Side-chain substitutions in a minibinder against a TusA family sulfurtransferase

The site on the Priestia filamentosa sulfurtransferase TusA family protein posed a mixed chemical problem: a binder had to cover nonpolar side chains while accommodating the charged groups beside them, across both helices and loops. The starting binder had 85 residues and met this surface with three helices. All structures and binding outcomes here were computed predictions, and none was measured.

Target sequence: MIQANVVLDAKGLACPMPVVKTKKKMNDLANGEVLEIQATDKGSTADLQAWAKNTGHEYLGTETEGDILHHFLRKGGVDLSEQTTSIPEISLEEFKKKVESDTPL

Starting binder sequence: SPPEFNPEDLEFFKRVASAYLRLVPRAGARRARRLIELLQAGVNIMRRLLANYRMSDQDREDLEDLVDLHIEVAQMFMAVVKRHQ

A model of the two together, with the target as the first chain:
């Protein structure tokens, strides 16, 4: 029953790449328009729900068709500003250790 | 010649982005402050990889997109900190 203004193909993409594509595609929508995202990674539901909530978009629902998840998001009016800070550089190995210490993956 | 990018590092940054994106609604201000710094360190690392490593066009595009996503997630944690001021 949900009708979309734009359809995005994110099938075959692992998380968080469906969110990445959704983020980019939202720039093409006007506020109030509905984007359908077609994904196959089951984790895409949680990622898109979190992303929509935190960016002011509305998660309308997900419809399943075989292995394909059809997610529906309505564009909201919130834009986040890019911010920069000065952070000392660390190595990739140091970064991995810090991430695992804070949030074991 | 420039070193070859390891695609397993791309997968690591994907996992980081998903984990912290999902954590935003549950994080308190103190954890959010730590995670802002951590996410920004990750952005700096990814930018060094983009600048100094050889990679496929697809991996480069994906890594550039992950830089943008990590920045956005850090901004979400900045909003958490702001709400607790």
């Amino acid at each position: 029953m949900i009708q979309a203004n734009v359809v995005l193909d994110a099938k075959g993409l692992a998380c968080p790449m469906p969110v990445v594509k959704t983020k980019k595609k939202m720039n093409d929508l006007a506020n109030g328009e509905v984007l359908e995202i077609q994904a196959t990674d089951k984790g895409s539901t949680a990622d898109l729900q979190a992303w929509a909530k935190n960016t002011g978009h509305e998660y309308l629902g997900t419809e399943t068709e075989g292995d394909i998840l059809h997610h529906f998001l309505r564009k909201g009016g919130v834009d986040l500003s890019e911010q920069t800070t000065s952070i000392p550089e660390i190595s990739l190995e140091e970064f991995k250790k810090k991430v695992e210490s804070d949030t074991p993956l | 010649s420039p070193p070859e990018f390891n695609p397993e590092d791309l997968e690591f940054f994907k996992r980081v982005a998903s984990a912290y994106l999902r954590l935003v609604p549950r994080a308190g201000a103190r954890r959010a402050r730590r995670l802002i710094e951590l996410l920004q360190a990750g952005v700096n690392i990814m930018r060094r990889l983009l600048a100094n490593y050889r990679m496929s066009d697809q991996d480069r595009e994906d890594l550039e997109d992950l830089v943008d996503l990590h920045i956005e997630v850090a901004q979400m944690f900045m909003a958490v900190v702001k709400r607790h001021q």

Each design was compared with the parent sequence, meaning the best binder up to that point. Substitutions always refer to the binder, and target residues are identified as such.

1. K14F/R15Y replaced two basic residues in helix 1. K14 had rested against target P16 and M17, while R15 grazed target L105. The predicted change in binding was a large decrease. No reliable pose emerged, so a poor fit of the rings could not be distinguished from the cost of losing the charges.

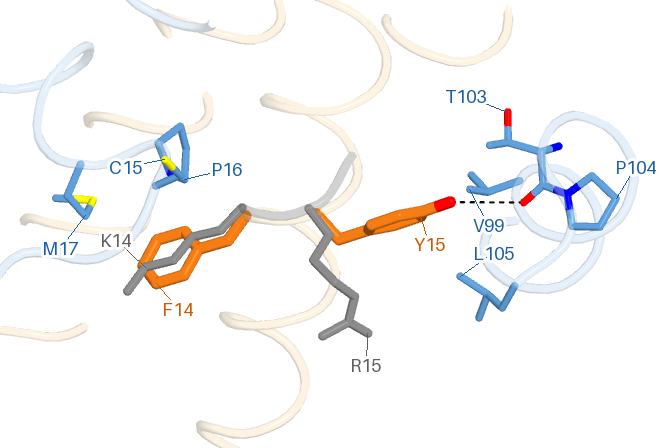
K14F/R15Y with target P16, M17 and L105; in the close-ups, old side chains are gray, new ones orange and target residues blue. These views use one predicted model apiece and draw its polar contacts as dashes; only those that persist from model to model count as bonds in the text.

2. D9T/K14Y/Q40E altered D9, which touched target L92 and formed a salt bridge with target K96; K14, beside target P16 and M17; and Q40, which hydrogen-bonded to target T85 and touched target I87. The mutant was expected to bind far less avidly than the parent. It could not be placed with confidence. An aromatic residue at position 14, shared with design 1, was a possible cause.

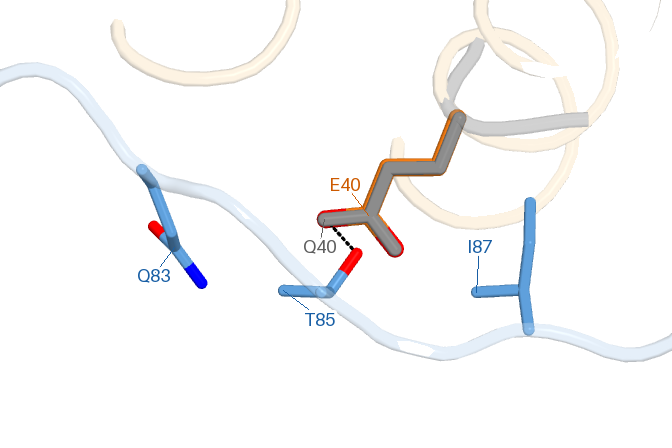
Q40E with target Q83, T85 and I87.

3. D9M/E37V exchanged two acids for nonpolar residues. D9 had engaged target L92 and K96, and E37 lay against target I87. The predicted effect on binding was about neutral, and the parent was kept. M9 still met target L92 and V37 only brushed target I87, suggesting that the lost salt bridge was dispensable or offset.

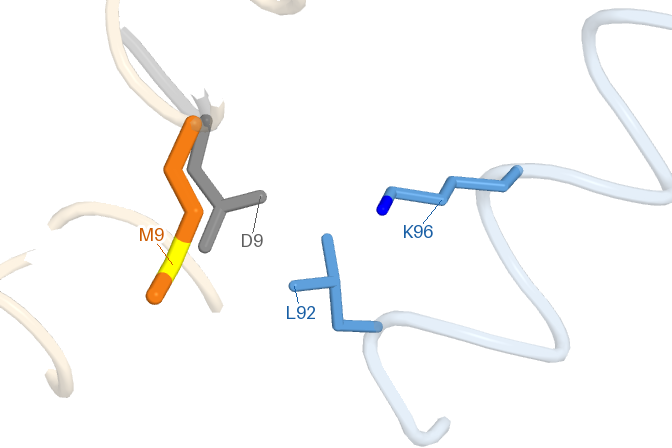
D9M with target L92 and K96.

4. K14Q/R31K/I71L changed the residues facing target P16 and M17, D102 and T103, and E82, respectively. With these substitutions, affinity was predicted to fall. Q14 kept the same neighbors, but K31 lost the hydrogen bond to the target D102 backbone and L71 scarcely reached target E82. Binder Y20 also lost its bond to target D102, so a weaker polar network there may have contributed.

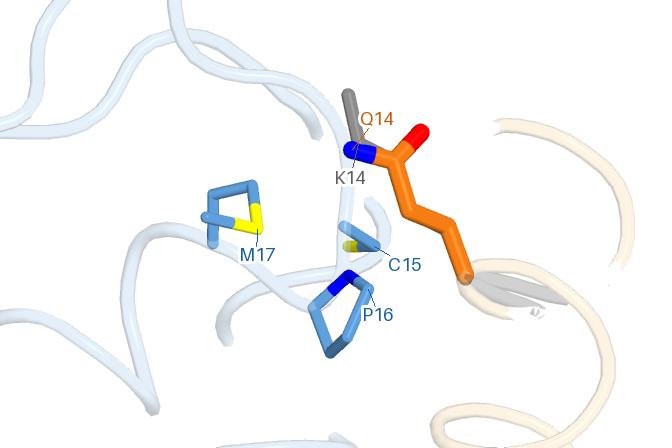
K14Q with target C15, P16 and M17.

5. Q40T/D65S/L66G shortened three residues. Q40 had met target T85 and I87, D65 touched target V20 and paired with target K24, and L66 covered target P16. Engagement was predicted to be severely impaired. No dependable pose was found. Losing a charge pair and nonpolar cover, while placing flexible glycine in a helix, offered a plausible explanation.

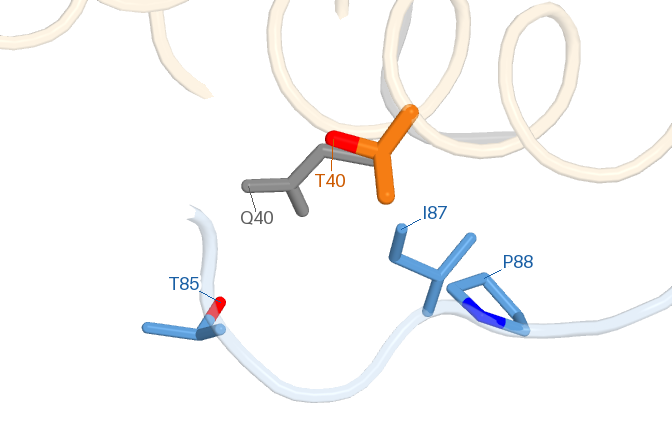
Q40T with target T85, I87 and P88.

6. A41K/G42I enlarged adjacent residues in helix 2, where A41 contacted target I90 and G42 skimmed target F95. The computed change in binding was negligible, and the parent was retained. Neither new side chain held a stable contact. Helix 1 lost some packing on target F95 and V99 while binder L66 gained target M17, changes that did not clearly explain the result.

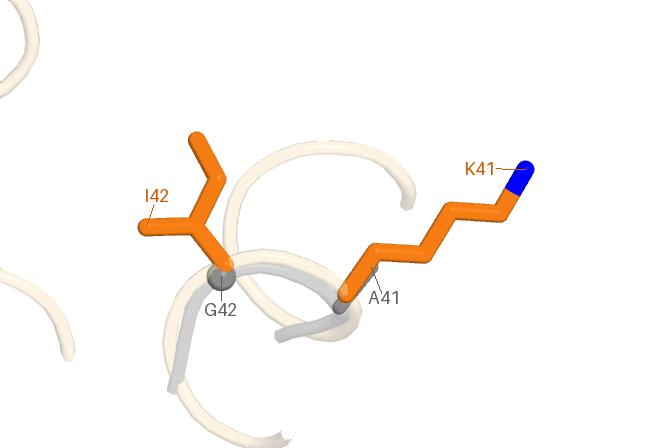
A41K/G42I, with the old binder laid onto the new pose and no target residue near enough to draw.

7. K14M/L35R/A41H/M78R spanned all three helices. K14 had contacted target P16 and M17, L35 grazed target D102, A41 met target I90, and M78 met target Q83. The mutant was expected to bind more avidly, and it became the parent sequence. M14 additionally reached target A14, R35 formed a salt bridge with target D102 as binder R31 lost its own, and H41 lay against target I87, I90 and F95. R78 made little contact. Broader nonpolar coverage probably helped, although no substitution was isolated.

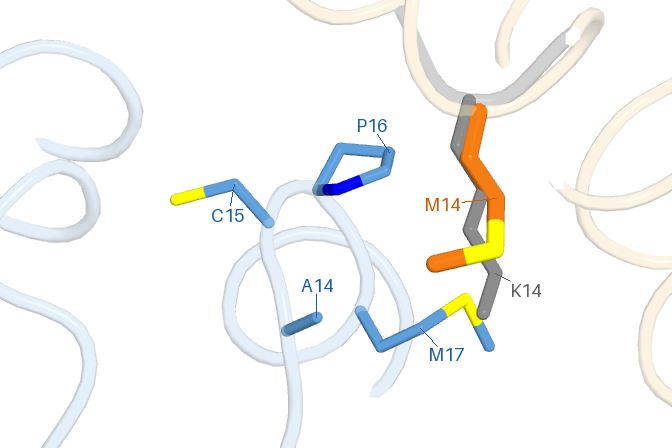
K14M with target A14, C15, P16 and M17.

8. F12E/F13Y changed two phenylalanines. F12 had covered target F95, K96, V99 and L105, and F13 met target L92 and F95. The predicted effect on binding was strongly detrimental. Y13 kept the same partners, whereas E12 only brushed target K96, and binder D9 lost its salt bridge. Replacing a ring with a carboxylate on a largely nonpolar patch was the likelier cause.

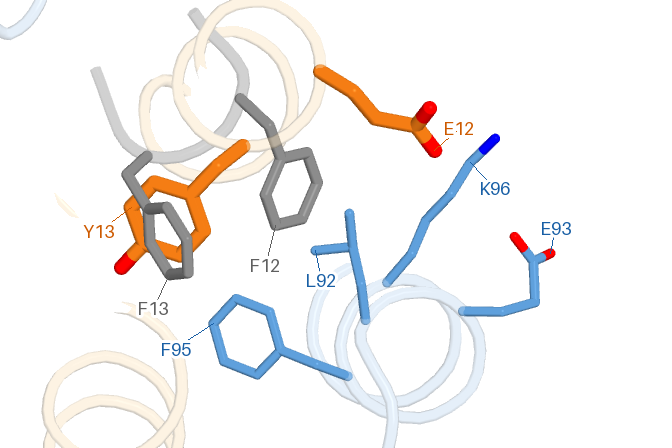
F12E/F13Y with target L92, F95 and K96, the old binder laid onto the new pose.

9. H70F/I71L/Q75A modified helix 3. H70 had no persistent contact, I71 grazed target E82, and Q75 touched target L80 and hydrogen-bonded to the target S81 backbone. With these substitutions, affinity was predicted to rise, and all three were carried forward. F70 lightly touched target F95, L71 settled against target E82, and A75 held no stable contact. These contacts explained little; the helix-forming tendency of leucine and alanine may have mattered.

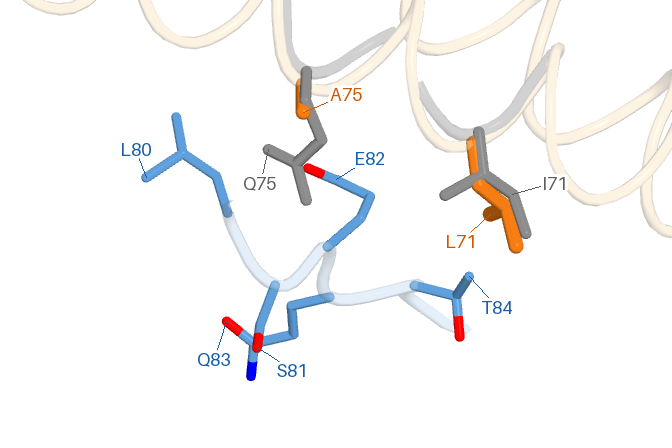
Q75A and I71L with target L80, S81 and E82.

10. L21W/G42H added bulk at L21, which sat among target V19, D47, A50 and W51, and at G42, at the edge of target F95. Modeled engagement was greatly impaired. The complex had no trustworthy pose. Because position 42 had accepted isoleucine in design 6, crowding by W21 seemed more likely, though H42 could not be excluded.

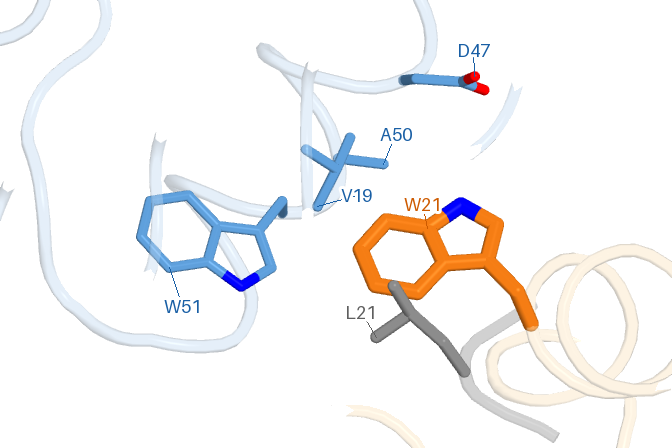
L21W with target V19, D47, A50 and W51.

11. V24H/E72W/A74K/M76L replaced V24 and M76, both against target N54; E72, which touched target K23 and hydrogen-bonded to target W51; and A74, which had no regular partner. The predicted change in binding was a large decrease. Yet W72 spread over target K23, W51, N54, T55 and L80, and K74 paired with target E82. H24 disengaged and binder L66 lost target P16, but the contacts did not account for so large a decline.

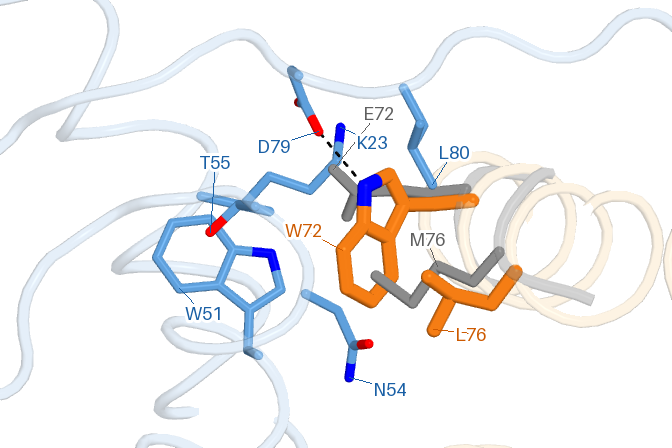
E72W and M76L with target K23, W51, N54, T55 and L80.

12. M14V/I45Y altered M14, against target A14 and P16, and I45, against target L92 and F95. The mutant was expected to bind much less avidly than the parent. No convincing placement was obtained. Short, branched valine may have lacked methionine's reach, or tyrosine may have crowded the nonpolar patch.

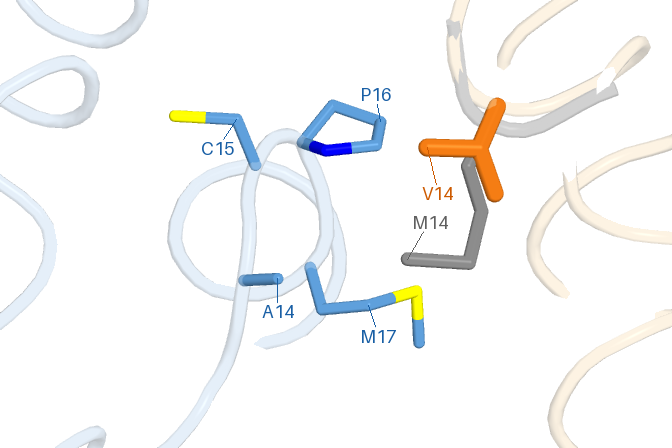
M14V with target A14, C15, P16 and M17.

13. Y20V/L69Q/E72I/R78Y changed Y20, which engaged target D102 and T103; L69, on target P16 and V20; E72, at target K23 and W51; and R78, which skimmed target Q83. The computed effect on binding was strongly detrimental. With the pose uncertain, lost hydrogen bonds at positions 20 and 72 and a polar amide facing nonpolar residues at 69 were only candidate explanations.

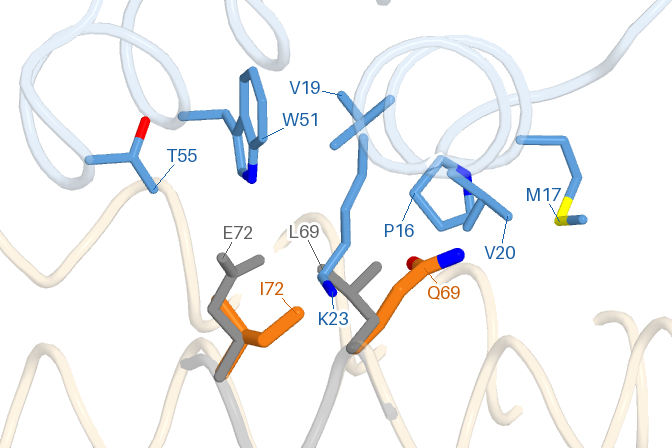
E72I and L69Q with target P16, V20, K23 and W51, the variant laid onto the earlier design's pose.

14. R22K/L38Y/L69A involved R22, which paired with target D47, touched target A46 and hydrogen-bonded to the target G43 backbone. L38 had met target K98 and D102, and L69 target P16 and V20. With these substitutions, affinity was predicted to fall sharply. K22 kept only the salt bridge, A69 hardly reached its neighbors, and binder S18 lost its bond to target D47. These losses apparently outweighed the new contact of Y38 with target V99.

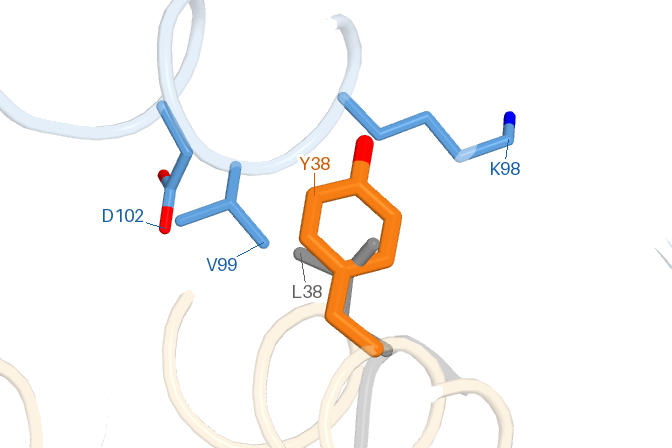
L38Y with target K98, V99 and D102.

15. L21F/E72I replaced the leucine among target V19, D47, A50 and W51 and the glutamate at target K23 and W51. Engagement was predicted to be greatly impaired. F21 retained only target V19 and D47, while I72 lay on target V19, V20 and K23. Both positions had thus lost target W51, suggesting that shape and hydrogen bonding mattered more here than added hydrophobicity.

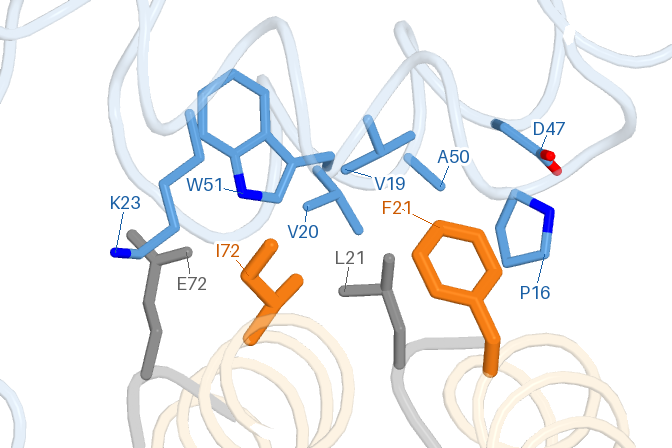
L21F/E72I with target V19, V20, K23, D47, A50 and W51.

16. F13M/V73I changed F13, against target L92 and F95, and V73, which made no lasting target contact. The predicted change in binding was an increase, and this design became the parent. M13 touched only target F95, and I73 stayed off the interface. Binder V16, A17 and Y20 gained packing on target F95, P16 and V99, respectively, so either substitution may have let helix 1 seat more closely.

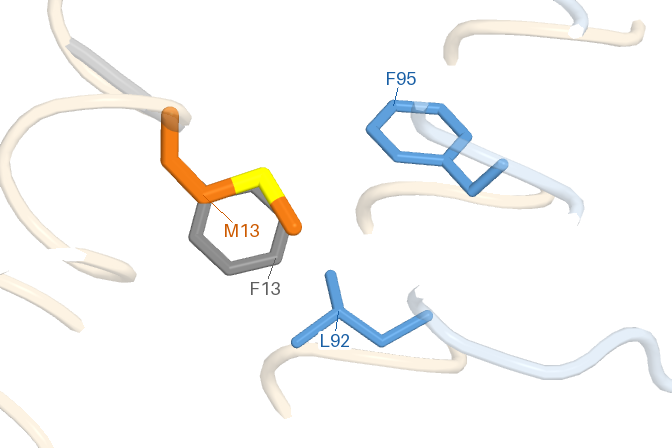
F13M with target L92 and F95.

17. M14K/H41A/L71I restored three starting residues. M14 had touched target A14 and P16, H41 met target I87, I90 and F95, and L71 lay against target E82 with a hydrogen bond between their backbones. The mutant was expected to bind far less avidly. K14 traded target A14 for M17, A41 reached only target I90, and I71 lacked the backbone bond. This supported the joint value of the three replaced residues without ranking them.

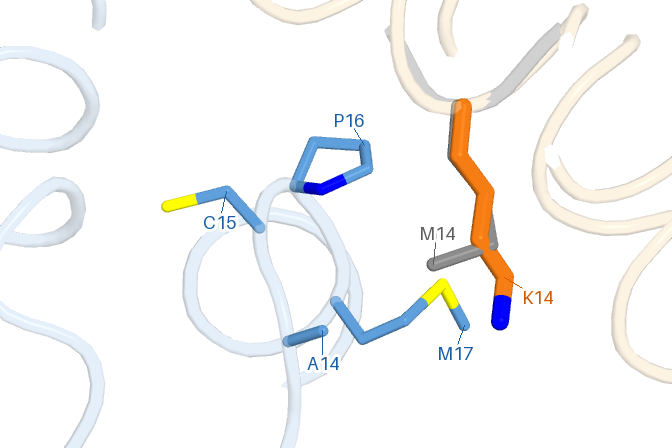
M14K with target A14, C15, P16 and M17.

18. M13W/Y20N/L23N altered M13, on target F95; Y20, which touched target V99 and T103 and hydrogen-bonded to target D102; and L23, on target T103. The predicted effect on binding was detrimental. W13 reached target L92 and F95, but both asparagines largely disengaged and binder D9 lost its contacts. The short amides were probably unable to replace the larger side chains.

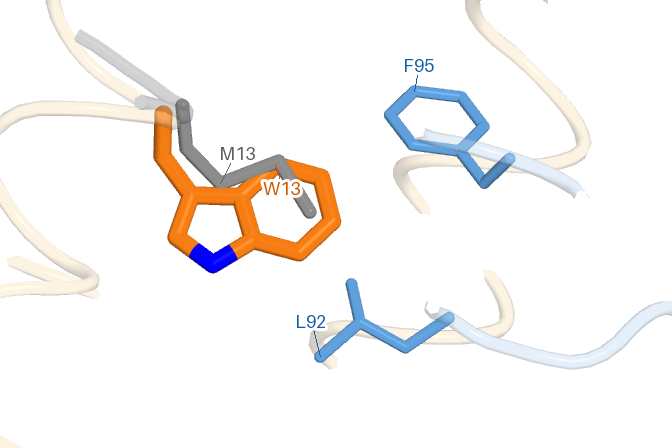
M13W with target L92 and F95.

Design 16 was the best overall. It carried F13M/K14M/L35R/A41H/H70F/I71L/V73I/Q75A/M78R, had a confidently modeled interface, and was predicted to bind far better than the starting sequence. In this complex A75 lay against target L80, S81 and E82, and R78 formed a salt bridge with target E82.

Final binder sequence: SPPEFNPEDLEFMMRVASAYLRLVPRAGARRARRRIELLQHGVNIMRRLLANYRMSDQDREDLEDLVDLFLEIAAMFRAVVKRHQ

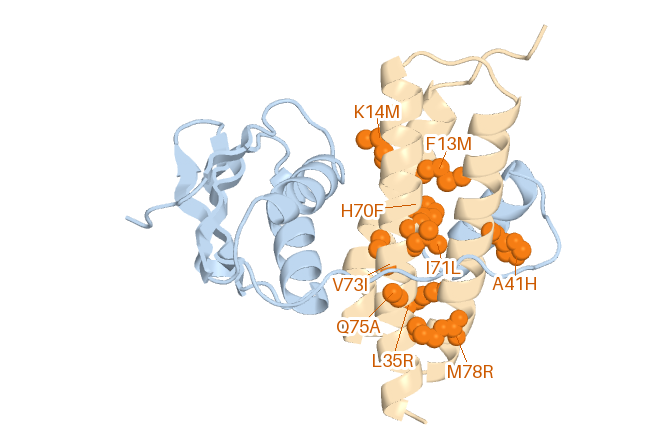
The final complex, with the target pale blue, the binder pale orange and side chains that differ from the start as orange spheres.

The predictions favored well-fitted cover of two nonpolar regions, although every design combined substitutions and individual preferences remained inferences. The patch running from target I87 and I90 through L92, F95 and V99 was served by aromatic F12, flexible M13, the H41 ring and aliphatic I45. Around target P16, the favored binder residues were the unbranched M14 and leucines at 66 and 69. Between these regions, binder L21 suited the surface at target A50 and W51.

The favored polar contacts came mostly from long side chains: binder R22 at target G43 and D47, E72 at target K23 and W51, and Y20, R34 and R35 at target D102, together with the shorter D65 at target K24. Positions 9 and 37 appeared more tolerant. The predictions disfavored designs with an acid at 12, aromatic residues at 14 or 21, shortened side chains at 20, 66 or 69 that gave up packing, or a nonpolar replacement for E72. Additional contacts alone did not ensure better predicted binding.